User: An arginine on a target helix lies against a tryptophan and a valine of my nanobody. The target is UPF0342 protein FC84_GL001246 from Lapidilactobacillus.

Target: MTVNIYDNANEMADALRQLPQFTALQAAFGKMKADPIAYGMYQQMQQIQGELQQKQMSGQEVTDEDVQQLRDLGDKLMKVDMMKDLMDREREMNSVMDEINGIVTKPITDLYRG

Starting nanobody: QVQLVESGGGLVQPGGSLRLSCAASGRDFRLYMINWVRQPPGKGLEWVSGISGVVDLTVYADSVEGRFTIIRDNDKKMVYLQMTSLKTEDTAVYYCAKDRNFFGFGSFGLESEGQGTQVTVSS

The predicted pose of the binder on its target:
């Protein structure tokens, strides 16, 4: 009998979609996406973060002006209650993912711990 | 690449206080959101608190809000966790961890040479 670990992973993904934490995240993201001003700022934040990550990978220095640009946009986003709610739902979902990762990796970490 | 080293743990009585330190090395520390996570005995990792590098944002798990304060000093490349009103439930190994994503899922990873700092709250 052959183990197919990918069937188990797909079953986990299906279960994840039913979690209250996922449903709450999905709803919070939908509210933000439905607000063109909030969604526009979110997309701009994602673009700026990606550009800075590319600068870091190429060895370029991240300047004070780069940081200020992120700070100015982030400060605007954090004044919107729905963005605060989205961040809370993301942290809750991340906590679940961290626990799952711990469970999945435990056989490996136990092996090296002796 | 940023490396993080935790210190400041110890044995303390319930109701006591302790300040943990997270010393960073490497470039662009000021960009990174830094989190404290903890692992209680025999349990999985639990997120405790986070502090943004780019916006004025500190966040706390419900279980520690009002008792713990996260503080950042970009000039010294330090993040601190000031813990007060400690409970036996706070006993754990505490880790600080970098998160590159401001609004997305961060991969959990502890980049520390010390492998965390032990906090023991015993009555």
């Amino acid at each position: 009998m052959t183990v197919n670990i990918y069937d188990n992973a797909n079953e986990m993904a299906d279960a994840l979609r039913q979690l209250p934490q996922f449903t709450a995240l999905q709803a919070a993201f939908g509210k933000m996406k439905a607000d063109p001003i909030a969604y526009g700022m979110y997309q701009q934040m994602q673009q700026i973060q990606g550009e800075l990550q590319q600068k870091q990978m190429s060895g370029q220095e991240v300047t004070d002006e780069d940081v200020q640009q992120l700070r100015d946009l982030g400060d605007k986003l954090m004044k919107v209650d729905m963005m605060k709610d989205l961040m809370d739902r993301e942290r809750e979902m991340n906590s679940v993912m961290d626990e799952i990762n711990g469970i999945v990796t435990k056989p490996i970490t136990d092996l090296y711990r002796g | 690449q940023v490396q993080l080293v935790e210190s400041g743990g110890g044995l303390v009585q319930p109701g006591g206080s302790l300040r943990l330190s997270c010393a960073a090395s490497g470039r662009d520390f000021r960009l990174y959101m830094i989190n404290w996570v903890r692992q209680p005995p025999g349990k999985g990792l639990e997120w405790v608190s986070g502090i943004s590098g780019v916006v004025d944002l500190t966040v706390y798990a419900d279980s520690v809000e009002g008792r713990f304060t996260i503080i950042r000093d970009n000039d010294k490349k330090m993040v601190y966790l000031q813990m007060t009103s400690l409970k036996t439930e706070d006993t754990a190994v505490y880790y600080c961890a970098k998160d590159r994503n401001f609004f997305g899922f961060g991969s959990f990873g502890l980049e520390s040479e010390g492998q965390g700092t032990q906090v023991t709250v015993s009555s």

How should I read the comparisons?

Reply: All structures and shifts in binding here come from computation, not experiment. Each mutant is built on, and compared with, the current lead, meaning the best design so far. Numbering is sequential along each chain and follows no antibody scheme.

User: The binder's Arg30 forms a salt bridge with target Asp64, and its Val54 contacts target Leu70 and Arg71. What do Arg30→His and Val54→Thr do together?

Reply: This mutant is expected to be a weaker binder. No reliable pose emerges, so the lost charge and the added polarity are both only possible causes.

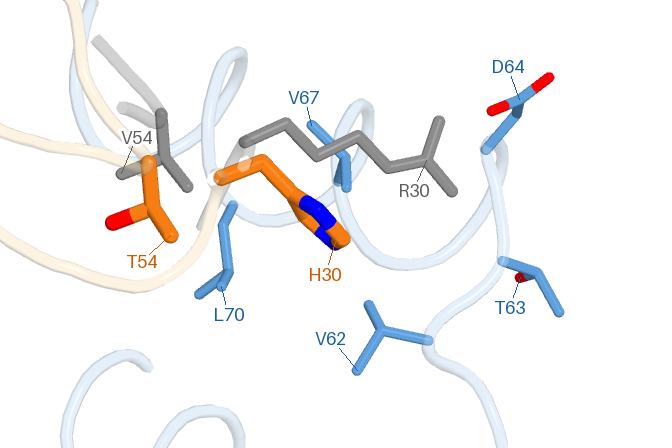
Arg30→His and Val54→Thr near target Asp64, Val67 and Leu70, with old side chains gray, new ones orange and target residues blue. Only one of the repeated predictions is pictured each time, with dashes for its possible hydrogen bonds; a bond that most other predictions lack is treated as absent in the text.

User: What about Leu57→Val, where the leucine rests on target Met78?

Reply: Predicted binding is about the same, so leucine stays. Valine also reaches Met78, which may be why the smaller side chain suffices.

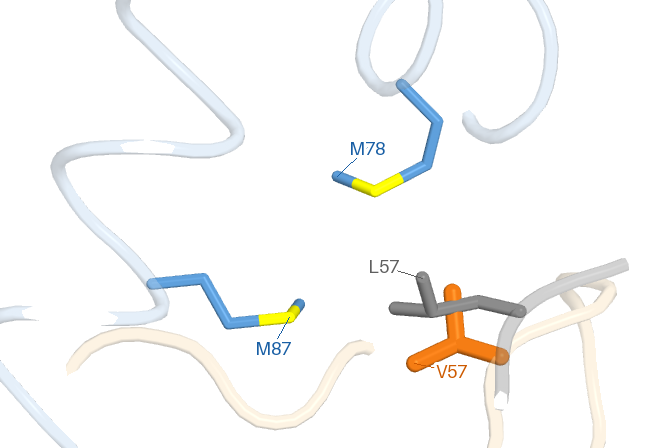
Leu57→Val beside target Met78 and Met87.

User: And Arg27→Asn with Val54→Glu? The arginine grazes target Gly59, and the valine sits against target Leu70.

Reply: The calculation disfavors the pair and gives no trustworthy pose. A charge beside Leu70 could be costly, but neither change is tested alone.

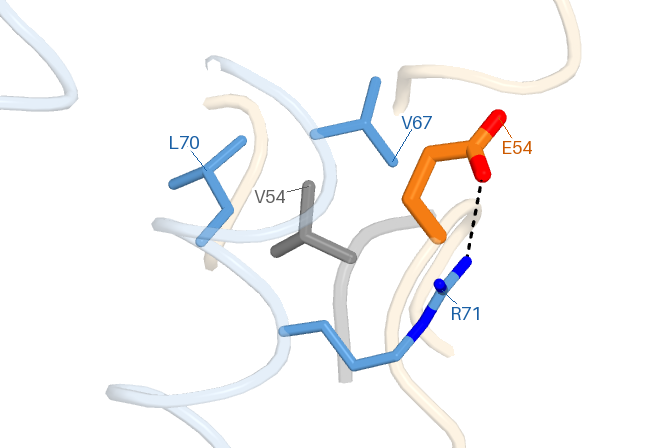
Val54→Glu near target Val67, Leu70 and Arg71.

User: Binder Asp28 hydrogen-bonds to target Gln56 and touches Val62. How does Asp28→Thr fare?

Reply: The predicted effect is negative. The new contacts are uncertain, though threonine may replace the carboxylate poorly as a hydrogen-bond acceptor.

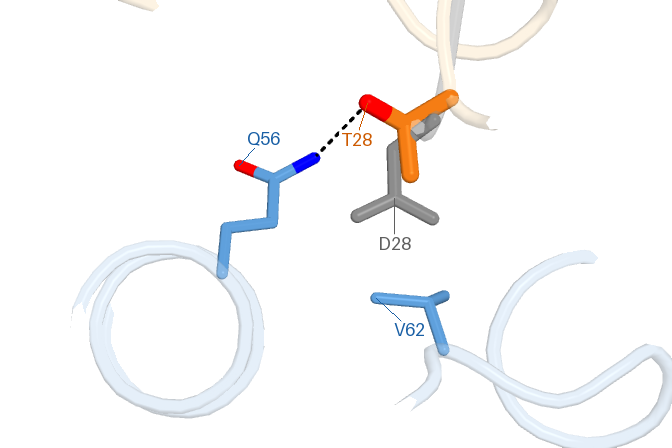
Asp28→Thr with target Gln56 and Val62.

User: And Asp28→Met, facing those same residues?

Reply: It is also predicted to diminish binding, again without a dependable pose. Both results suggest that target Gln56 prefers the aspartate. The starting design remains the current lead.

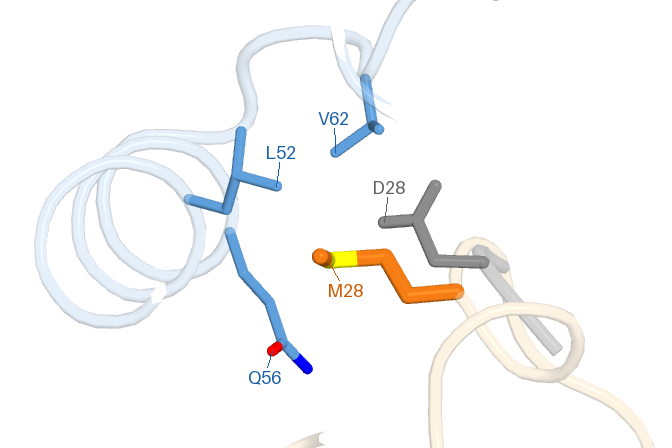
Asp28→Met near target Leu52, Gln56 and Val62.

User: Suppose Val54→Leu and Leu57→Tyr come together, at the positions touching target Leu70 and Met78.

Reply: The pair is predicted to boost binding, and this mutant becomes the current lead. Leu54 lies against target Leu70 and Arg71. Tyr57 spans target Met78, Lys84 and Met87, with hydrogen bonds to Asp88 and the nearby backbone. Binder Asp99 also gains a salt bridge to target Arg91. Fuller packing plausibly helps, but the credit cannot be divided.

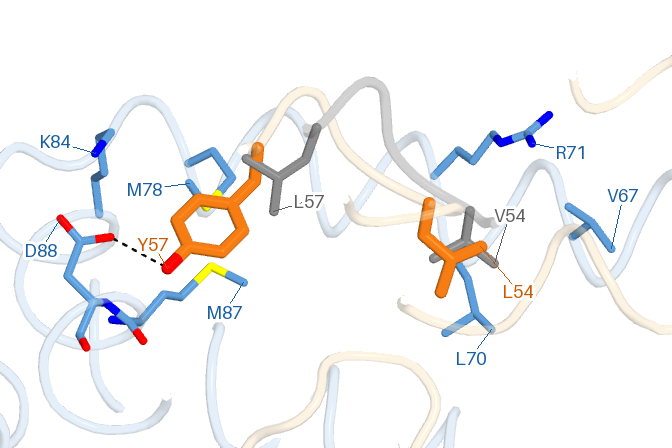
Val54→Leu and Leu57→Tyr with target Leu70, Arg71, Met78, Lys84, Met87 and Asp88.

User: The backbone of binder Gly109 hydrogen-bonds to target Asp98. What follows from Gly109→Tyr?

Reply: The predicted effect is neutral, and glycine stays. Tyrosine only brushes Asp98, so that hydrogen bond seems dispensable.

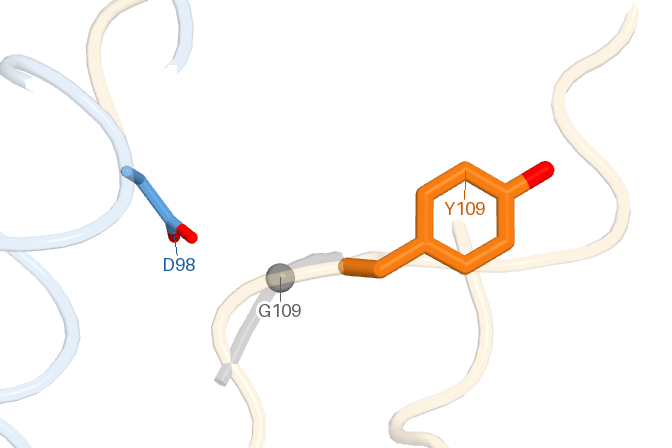
Gly109→Tyr beside target Asp98.

User: What of Arg100→Pro? The arginine makes only marginal contact with target Gln53.

Reply: It is favored by the calculation and carried forward. The backbone of Pro100 hydrogen-bonds to Gln53, and binder Asn101 gains a hydrogen bond to target Gln49, although the salt bridge to target Arg91 disappears. Proline restricts backbone motion and may hold the loop in a suitable shape.

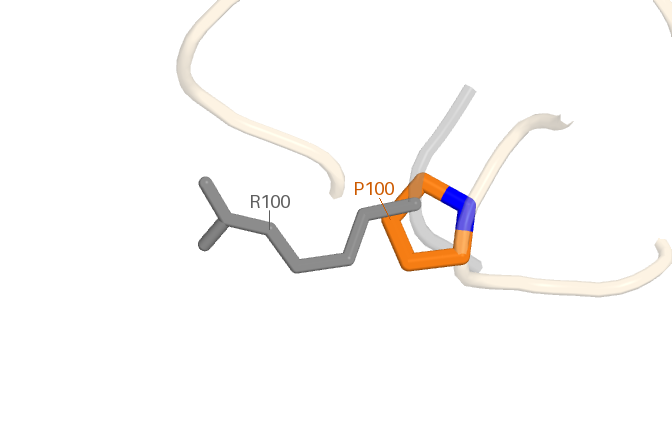
Arg100→Pro, with no target residue near enough to be drawn.

User: Binder Gly104 skims target Glu90, while binder Leu110 leans on target Asp98. How about Gly104→Asp with Leu110→Val?

Reply: A weaker binder is expected, so neither is kept. Asp104 makes only glancing contacts, and Val110 scarcely reaches Asp98. Either an acid near Glu90 or the shorter side chain could be responsible.

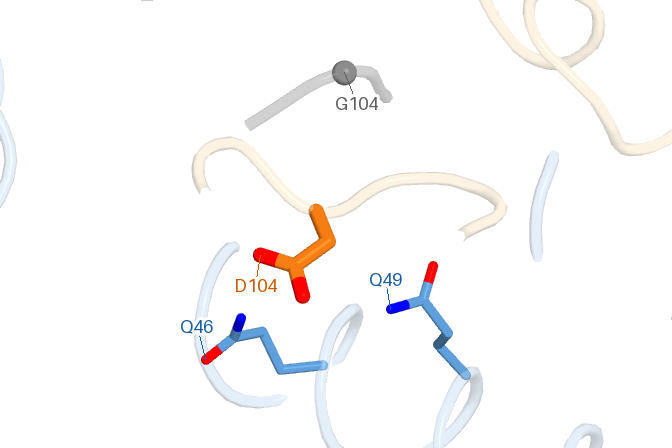
Gly104→Asp near target Gln46 and Gln49, with the old binder laid onto the new pose.

User: And Phe105→Trp with Leu110→Pro? The phenylalanine sits among target Met45, Met83, Leu86 and Met87, and the leucine against Asp98.

Reply: This combination is disfavored by the calculation. Tryptophan touches more of the target, adding Tyr42, Leu77 and Met78, and proline still meets Asp98, so these contacts don't explain the result. Backbone hydrogen bonds to target Arg71 and Asn94 vanish elsewhere, perhaps reflecting strain from either change.

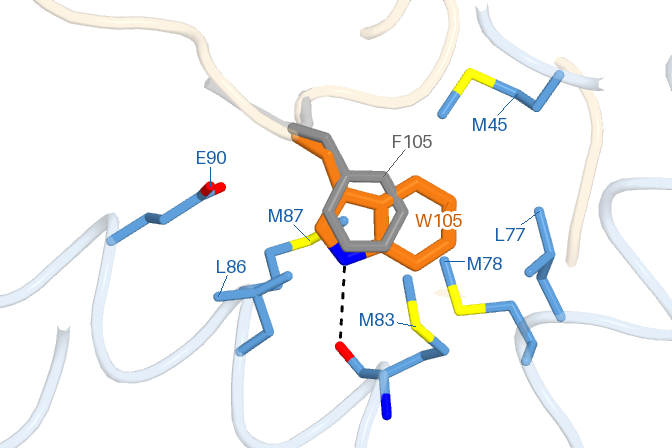
Phe105→Trp among target Met45, Leu77, Met78, Met83, Leu86 and Met87.

User: Binder Pro100 bonds to target Gln53 through its backbone. What does Pro100→Asn do?

Reply: It is predicted to diminish binding, so proline stays. Asparagine keeps that bond, suggesting that proline's advantage over both asparagine and arginine lies in loop shape.

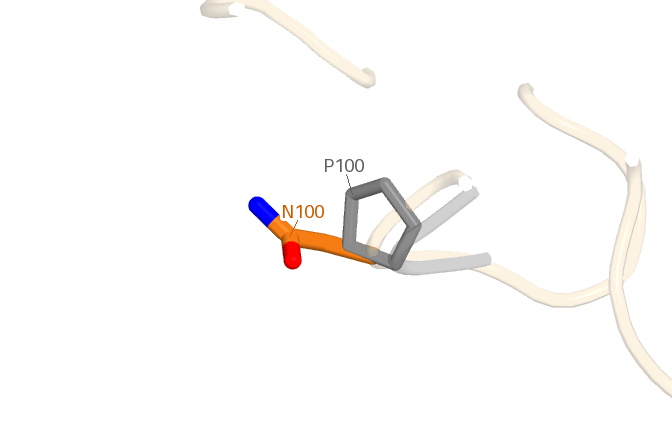
Pro100→Asn, with no target residue within drawing range.

User: Binder Phe108 contacts target Leu25, Glu90, Met93 and Asn94. What happens with Phe108→Pro?

Reply: The predicted effect is negative. Of those partners proline retains only Asn94, and binder Ser107 loses its backbone hydrogen bond to that residue. The large ring is probably needed to cover this patch.

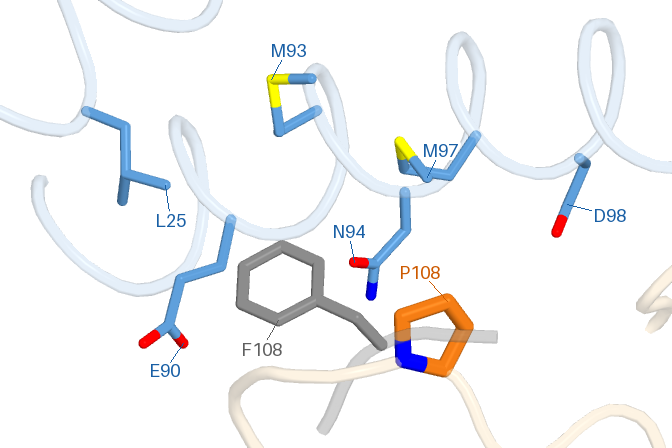
Phe108→Pro near target Leu25, Glu90, Met93 and Asn94.

User: How about Val55→Gln, where valine lies against target Gly74, Asp75 and Met78?

Reply: That mutant is expected to be a weaker binder. Glutamine keeps those contacts and adds a hydrogen bond to the backbone of target Arg71, so the contacts offer no explanation. Stripping water from its amide may cost more than the bond returns.

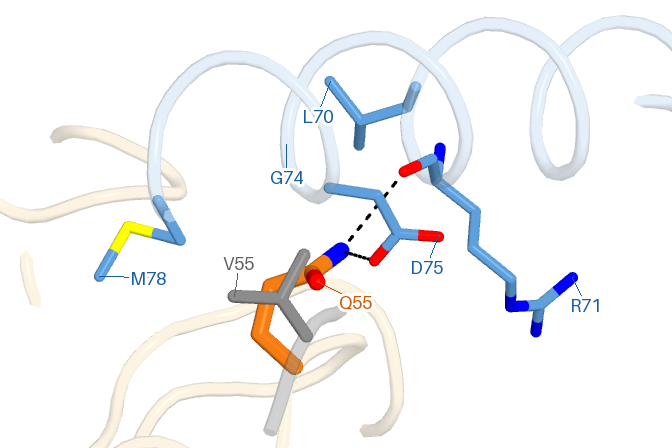
Val55→Gln beside target Arg71, Gly74, Asp75 and Met78.

User: Binder Phe103 nestles against target Met45, Leu70 and Gly74. What does Phe103→His give?

Reply: It is predicted to diminish binding greatly. Histidine loses Leu70 and Gly74 and merely grazes target Met45, Gln46, Met87 and Glu90. A polar ring seems badly suited to this hydrophobic pocket.

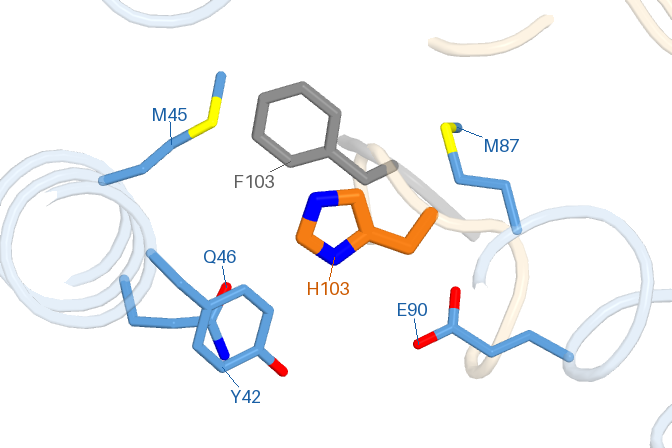
Phe103→His near target Met45, Gln46, Met87 and Glu90, with the old binder laid onto the new pose.

User: And Phe103→Leu, starting from the same contacts?

Reply: This is expected to be a stronger binder and becomes the current lead. Leucine holds on to target Met45, Leu70 and Gly74, while binder Phe102 gains contact with target Gln53. It likely preserves the hydrophobic character that histidine lacks while fitting more easily than phenylalanine.

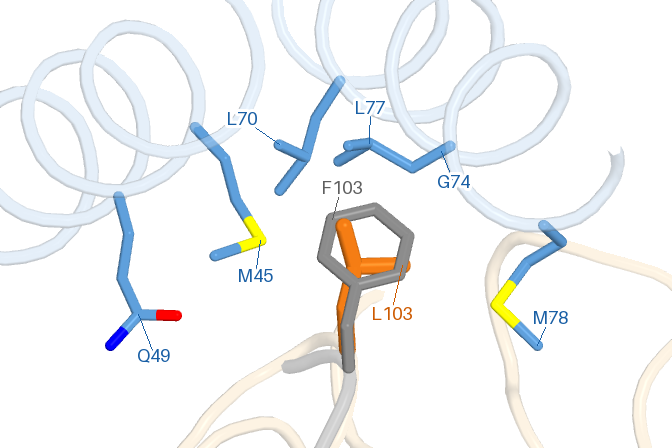
Phe103→Leu among target Met45, Leu70, Gly74 and Leu77.

User: Binder Arg30 pairs with target Asp64 and touches Val67. What comes of Arg30→Glu?

Reply: Computed binding is essentially unchanged, and arginine stays. Glutamate still touches Val67 but brings a like charge near Asp64. The salt bridge apparently contributes little, perhaps because water screens it.

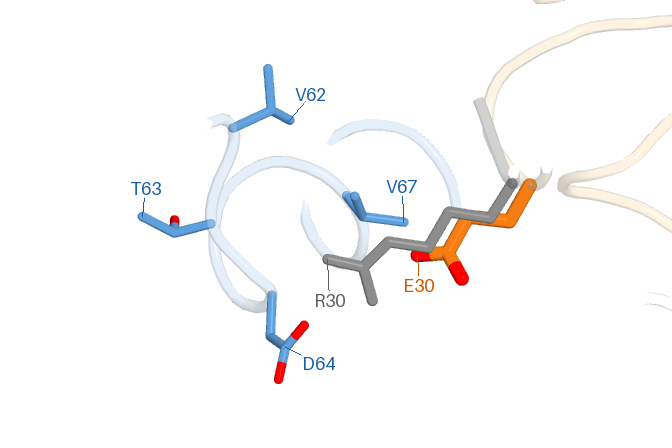
Arg30→Glu near target Asp64 and Val67.

User: What about Tyr57→Trp? The tyrosine now rests on target Met78 and Met87.

Reply: The calculation disfavors it, so tyrosine stays. Tryptophan keeps both methionines and adds target Lys84, but binder Asp28, Arg30 and Val59 lose their packing against target Val62, Val67 and Arg91, respectively. The bulkier ring may nudge the whole nanobody.

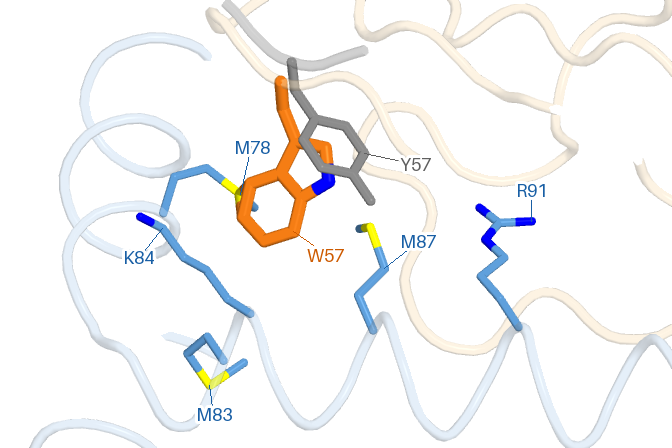
Tyr57→Trp beside target Met78, Lys84, Met87 and Arg91.

User: Which design comes out best overall?

Reply: The one carrying Val54→Leu, Leu57→Tyr, Arg100→Pro and Phe103→Leu. It is expected to be a far stronger binder than the start, and its interface is modelled with confidence.

Final nanobody: QVQLVESGGGLVQPGGSLRLSCAASGRDFRLYMINWVRQPPGKGLEWVSGISGLVDYTVYADSVEGRFTIIRDNDKKMVYLQMTSLKTEDTAVYYCAKDPNFLGFGSFGLESEGQGTQVTVSS

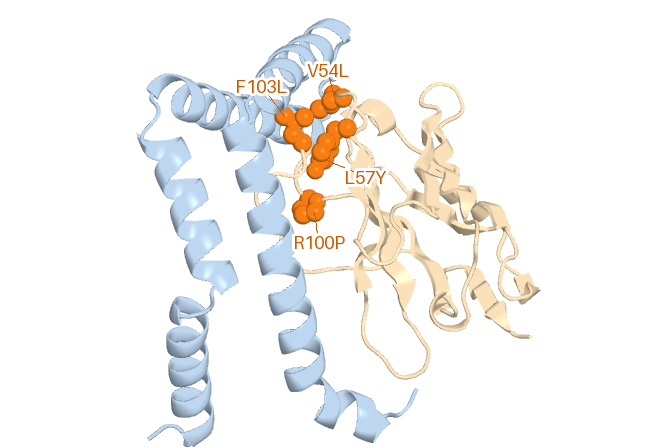
The final complex, with the target pale blue, the binder pale orange and side chains that differ from the start as orange spheres.

User: What does this target want from a binder?

Reply: The predictions favor well-fitted hydrophobic side chains against its methionine-rich helices. On the binder, that means Leu103 against target Met45, Leu70 and Gly74, Phe105 among the methionines, and Phe108 over target Met93. Beside them, the binder's Leu54 and Tyr57 are favored as a pair, with a small nonpolar Val55 in between.

They also favor binder Asp28 as a hydrogen-bond partner for target Gln56, and proline at binder position 100, probably to shape the loop. Binder positions 30 and 109 look more tolerant.

The calculations argue against polar replacements at binder position 55 and especially 103, tryptophan at 57 and proline at 108. Extra contacts alone do not ensure better predicted binding.